Interviewer: The target is small ribosomal subunit protein uS10 from Campylobacter jejuni: MERIRLKLKAYDHRVLDRTVAAIVEAVKRTGADIRGPIPMPTKIKRYTVLKSPHINKDSREQFEIRIHARMLDIVAATPDTVDSLTKLDLAPEVSVEVRAMGK

The starting design is a 93-residue minibinder: DREAEANRRAVKEAVDPNRYGGDPEFILDTLAEYERDGDERMLYAALEALAEKASPEQKRRLVERLRERVREEGDPDLERLYRRLVRVFREHQ

Where do they meet?

Designer: At the target's G36 to P41 loop and neighbouring strands, where nonpolar I38, P39, M40, P41 and M71 lie near positively charged R3, R5 and R35. The binder's second helix covers much of this site, helped by its first helix and loops. All structures and outcomes here are computed, with no experiment behind them. Each step is compared with the incumbent, the best design so far, and only improvements carry forward.

Interviewer: Quick check on F26W/D37K: gain, loss, or wash?

Designer: Probably a loss in predicted binding. In helix 2, W26 keeps phenylalanine's contacts with target R35, I38 and D73 and adds G36, M71 and L72. K37, like the aspartate, touches target P41. However, binder E3 loses its polar links to target T42, R66 and H68, which may offset the added packing.

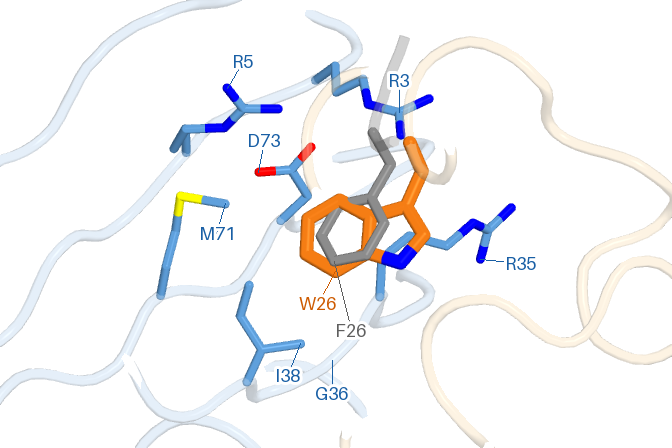
F26W near target R35, I38 and M71, with the old side chain gray, the new one orange and target residues blue. Dashes in these pictures mark polar contacts in a single prediction; the description keeps to bonds found in a majority of the models.

Interviewer: Suppose someone swaps in R2A/F26W/R41A. An upgrade?

Designer: More of a wash, as modelled. Neither position 2 in helix 1 nor 41 in helix 3 steadily touches the target, before or after. W26 again spreads onto target G36 and M71, so broader contact does not guarantee improvement.

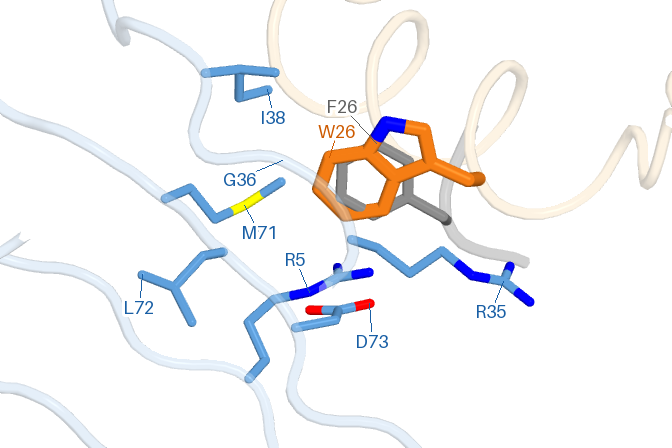
F26W beside target R35, G36, I38 and M71.

Interviewer: Were the binder to carry E25D/E33W/Y34R, how would it fare?

Designer: Likely worse, with a shifted pose. Along helix 2, D25 loses a glancing contact with target R3, and W33 trades salt bridges to target R5 and K7 for packing. R34 keeps the hydrogen bond to target P39's backbone but leaves M40. Any of these could contribute.

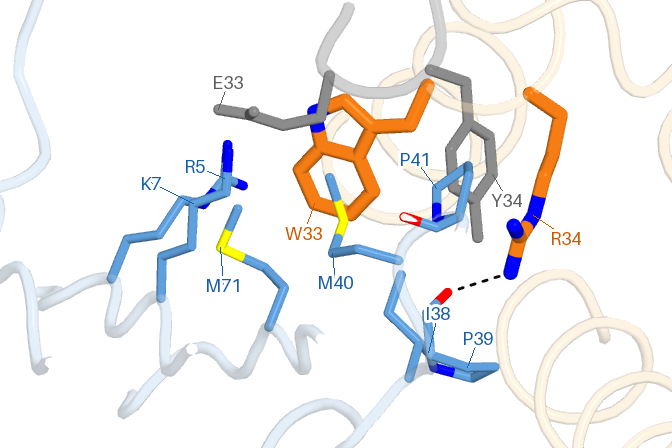
E33W/Y34R near target R5, K7, P39 and M40.

Interviewer: With E25D/T30L/E33M, is binding tightened or loosened?

Designer: Greatly loosened in the prediction, with no reliable placement. Binder T30 originally rests against target I38, while E33 pairs with target R5 and K7. Leucine might crowd I38, but the substitutions cannot be judged separately.

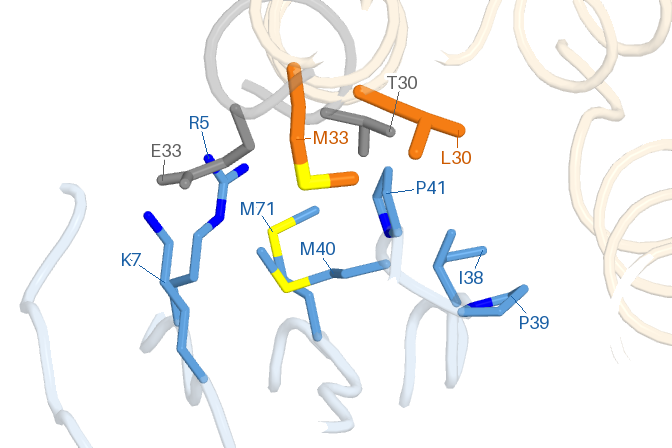
T30L/E33M with target R5, K7, I38 and M40.

Interviewer: Is E25W/F26W/D29Y a gain, a loss, or a wash?

Designer: A large predicted loss, and the new contacts are uncertain. Helix 2 gives up E25, near target R3, and D29, which forms a salt bridge with it. Clustering bulky rings while removing acids may suit this positive patch poorly.

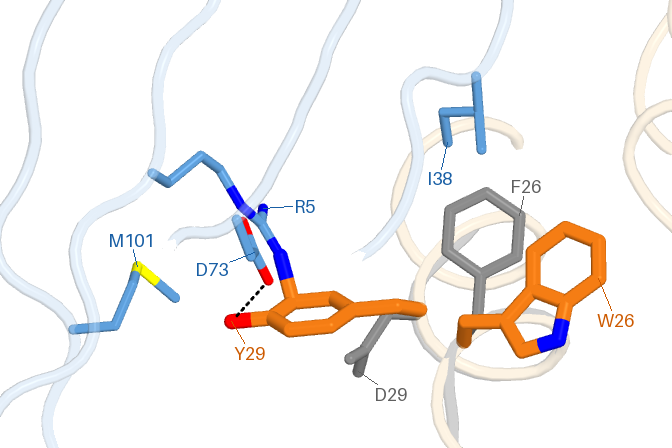
F26W/D29Y near target R5, I38 and D73, with the old binder laid onto the new pose.

Interviewer: Would R8L/E33W/R41E be an upgrade?

Designer: No, a predicted downgrade, without a dependable pose. Binder R8 and R41 have no steady target contacts to lose, so suspicion falls on removing E33's salt bridges or adding tryptophan's bulk, though neither is isolated.

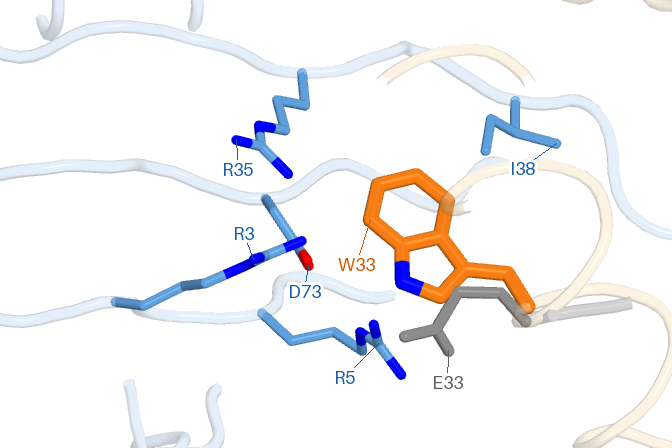
E33W with target R3, R5 and R35, the old binder laid onto the new pose.

Interviewer: How would a binder carrying F26W/T30V/V88A fare?

Designer: Likely better, and it becomes the incumbent. W26 leaves target I38 but adds G36 and M71. V30 keeps threonine's contact with I38, and binder Y34 joins in. Valine is similar in shape to threonine but has no hydroxyl, which plausibly suits that nonpolar neighbour. Position 88, in helix 5, stays off the interface. Credit belongs to the combination.

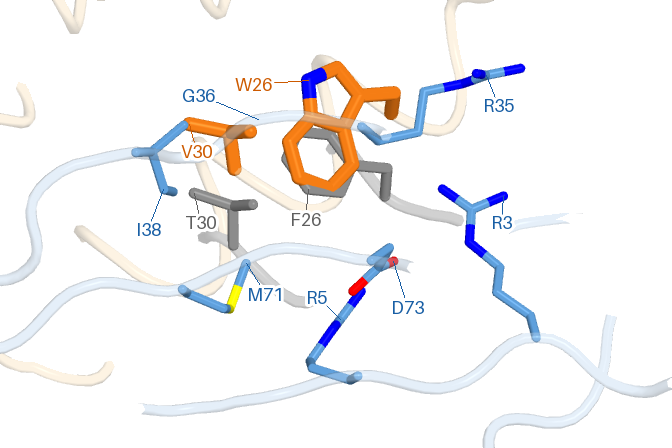
F26W/T30V near target R35, G36, I38 and M71.

Interviewer: Does Y20W/E33D/D37I tighten binding or loosen it?

Designer: It loosens predicted binding sharply, leaving no trustworthy pose. In the incumbent, loop residue Y20 lies against target R35 and hydrogen-bonds to G36's backbone, E33 pairs with target R5 and K7, and D37 touches target P41. Changing shape or reach at all these points may disturb too much.

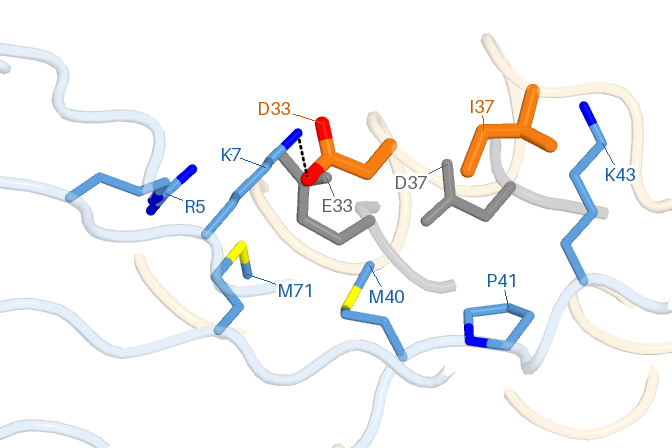
E33D/D37I near target R5, K7 and P41.

Interviewer: And D37K/H92N: gain, loss, or wash?

Designer: A computed loss. K37 extends from target P41 to M40, while position 92 in helix 5 makes no steady contact. Binder D23 gains salt bridges to target R3 and R35, but helix 1 loses contacts with target H68, P39 and I38. Binder R36 also approaches target K7, and repulsion between them may contribute.

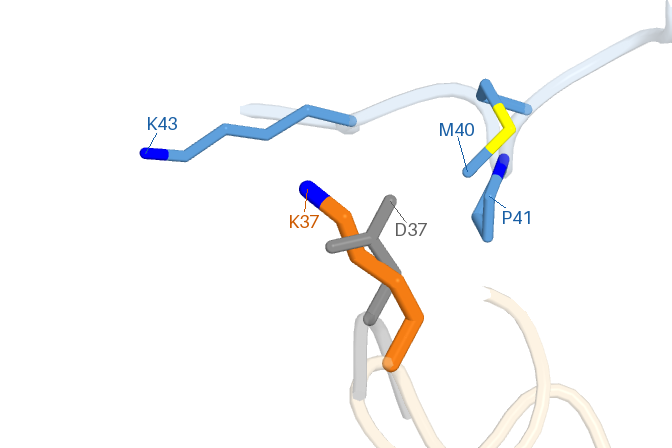
D37K beside target M40, P41 and K43.

Interviewer: Suppose the substitutions are E3Y/N7G/A14I. Is that an upgrade?

Designer: A steep downgrade, as predicted. These helix 1 positions lose their respective contacts with target H68, P39 and I38, and the replacements find no steady partners. Glycine may also destabilize the helix.

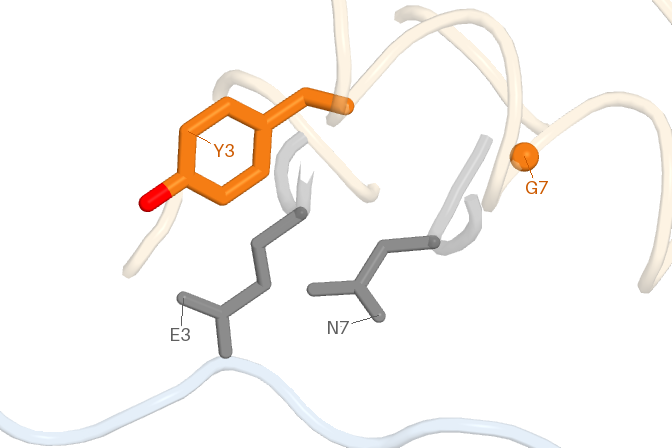
E3Y/N7G with the old binder laid onto the new pose and no target residue close enough to draw.

Interviewer: Were it to carry R2P/E33M/D37K, how would it compare?

Designer: Likely better, making it the new incumbent. M33 gives up glutamate's salt bridges to target R5 and K7 and its contact with M71, settling against M40. K37 touches target M40 as well as P41, and position 2 stays uninvolved. The D23 gains and helix 1 losses match those with D37K/H92N, so they cannot explain the difference. Perhaps methionine and lysine's hydrocarbon stem work together around M40, although P2 could matter too.

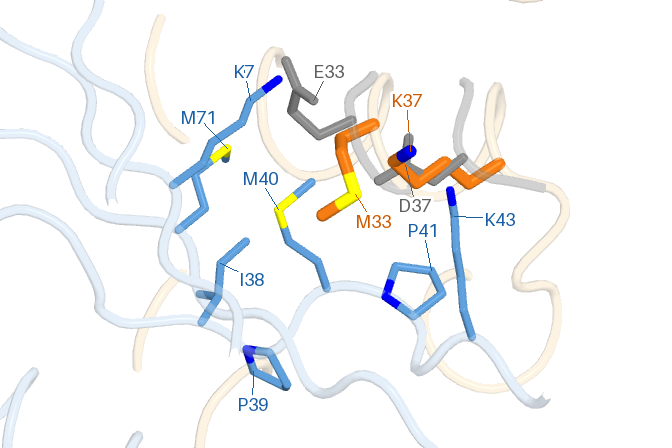
E33M/D37K near target K7, M40 and P41.

Interviewer: With A4E/Q93R, tighter or looser?

Designer: Seemingly neither, in the prediction. These positions, near opposite ends of the binder, have no steady target contact either way. Some interactions elsewhere lapse without evident cost, including binder Y20's hydrogen bond to target G36.

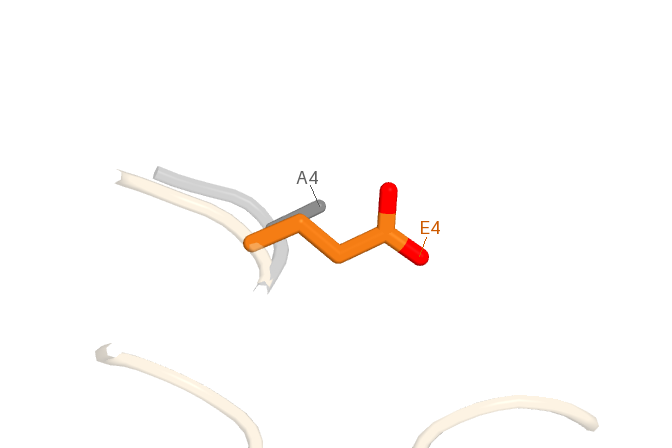
A4E, with no target residue close enough to draw.

Interviewer: Gain, loss, or wash for R8K/K37D/Q93R?

Designer: A large modelled loss. Positions 8 and 93 remain off the interface. D37 keeps target P41 but loses M40, and binder Y34 and D39 let go of target I38 and P41 respectively, although helix 1 regains some contacts. This suggests that the longer lysine suits position 37 once M33 is present.

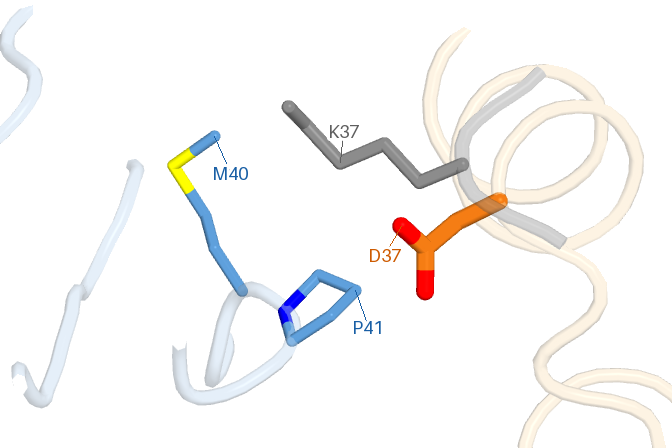
K37D beside target M40 and P41.

Interviewer: Would swapping in D1G/E64D be an upgrade?

Designer: Yes, a slight predicted upgrade, so both carry forward. Neither the first residue nor position 64 in helix 4 steadily touches the target, before or after. Binder Y20 loses its hydrogen bond to target G36. The contacts do not explain this gain.

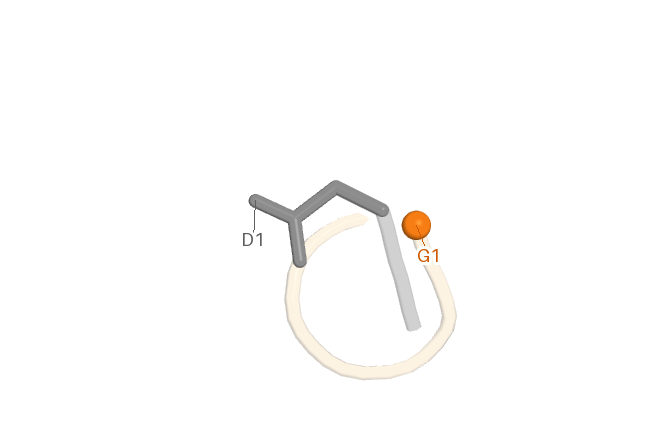
D1G, with no target residue near enough to show.

Interviewer: How would V11Y/D29Y/K37F fare against the incumbent?

Designer: Likely far worse. In helix 1, Y11 keeps valine's contact with target P39, adding a hydrogen bond to its backbone and packing against I38. Y29 reaches target M71, and F37 adds target M40. But D29's salt bridge to target R5 disappears, and binder Y34 loses both I38 and its hydrogen bond to P39. Y11 may be competing with Y34 for the same stretch of loop.

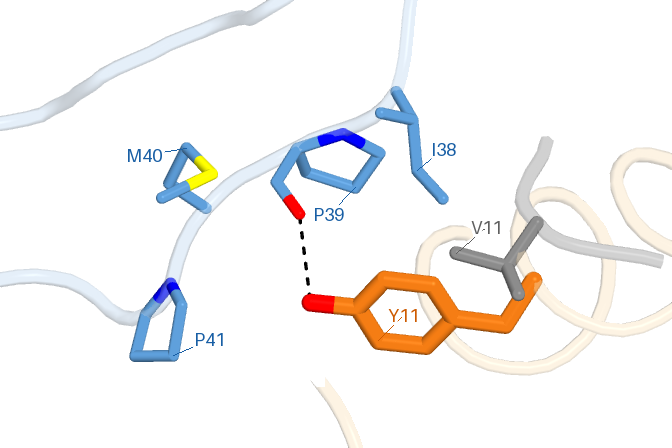
V11Y beside target I38, P39, M40 and P41.

Interviewer: Is binding tightened or loosened by Y34L/K37I?

Designer: Much loosened, by the look of the prediction. I37 still touches target P41, but L34 keeps none of tyrosine's contacts with target I38, P39 and P41. Leucine is shorter and its side chain cannot hydrogen-bond, a plausible cause. Binder M33 also leaves target M40, while binder D29 and R65 approach like charges on the target.

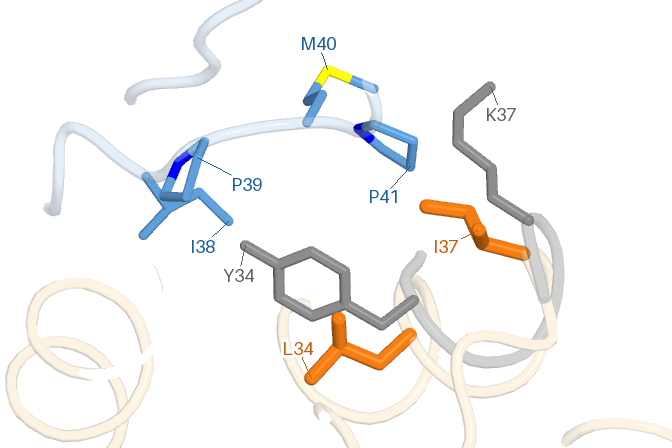
Y34L/K37I along target I38, P39, M40 and P41.

Interviewer: Quick check on D23T/E25N/D29Q: gain, loss, or wash?

Designer: A heavy predicted loss, with no convincing bound arrangement. In the incumbent, D23 pairs with target R3 and R35, E25 with target K103, and D29 with target R5. The replacements are polar but neutral, suggesting that this group needs negative charge.

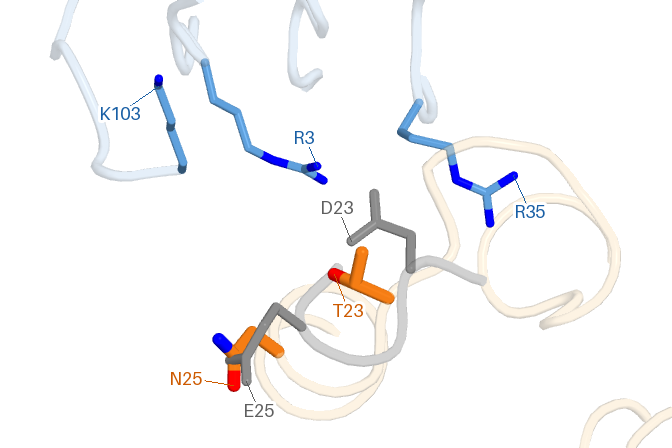
D23T/E25N near target R3, R35 and K103.

Interviewer: Suppose W26E/D39I goes in. An upgrade?

Designer: No, a major computed downgrade, and the pose becomes uncertain. Glutamate probably cannot replace the ring covering target R35, G36, I38, M71 and D73. The binder's loop residue D39 touches target P41, so its replacement may share the blame.

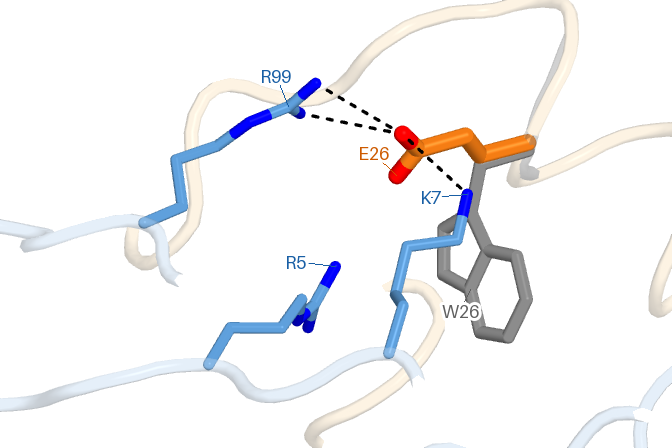
W26E with target R5, K7 and R99, the old binder laid onto the new pose.

Interviewer: Were the binder to carry G1D/A4E/W26F, how would it fare?

Designer: Likely on par, so the incumbent stays. F26 touches the same target residues as tryptophan, suggesting that either ring serves, and positions 1 and 4 stay out of contact. Binder D23 loses its salt bridges while helix 1 gains contacts with target H13, G36 and H68, possibly compensating.

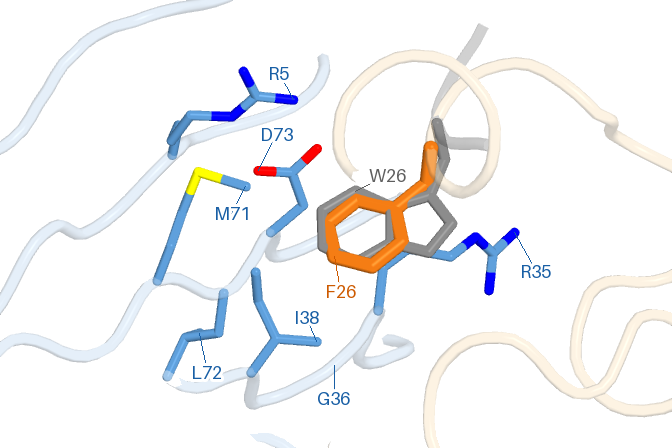
W26F near target R35, I38, M71 and D73.

Interviewer: Which design comes out best overall?

Designer: The one carrying D1G/R2P/F26W/T30V/E33M/D37K/E64D/V88A, predicted to be far better than the start, with a confidently modelled interface: GPEAEANRRAVKEAVDPNRYGGDPEWILDVLAMYERKGDERMLYAALEALAEKASPEQKRRLVDRLRERVREEGDPDLERLYRRLVRAFREHQ

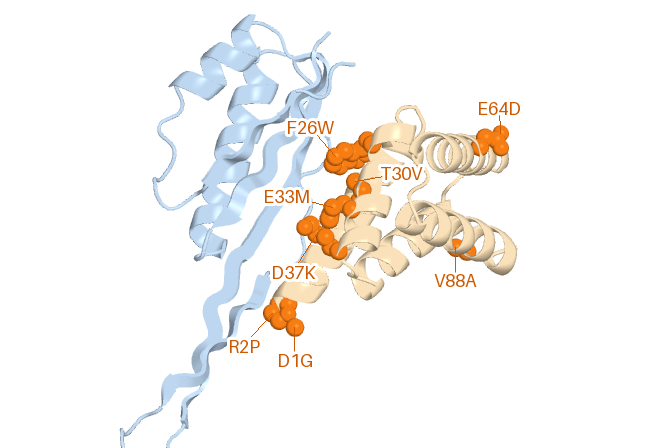
The final complex, with the target pale blue, the binder pale orange and side chains that differ from the start as orange spheres.

Interviewer: So what does this target want from a binder?

Designer: The predictions favor a nonpolar centre bordered by acids, though grouped substitutions make each preference an inference. The centre has an aromatic ring at binder position 26 over target R35, I38 and M71, and compact V30 against I38. Binder Y34 packs along the target loop and hydrogen-bonds to P39's backbone. M33 and K37 are favored together, facing target M40 and P41, since designs with only one of them fare worse. At the border, binder D23, E25 and D29 meet target R3, R35, K103 and R5. Binder N7, V11, Y20 and D39 add supporting contacts.

The predictions argue against neutralizing those acids together, removing the ring at 26 or 34, or adding bulk at 29 and 30. They favor preserving charge pairing and the hold on the target loop over simply adding contact with larger side chains.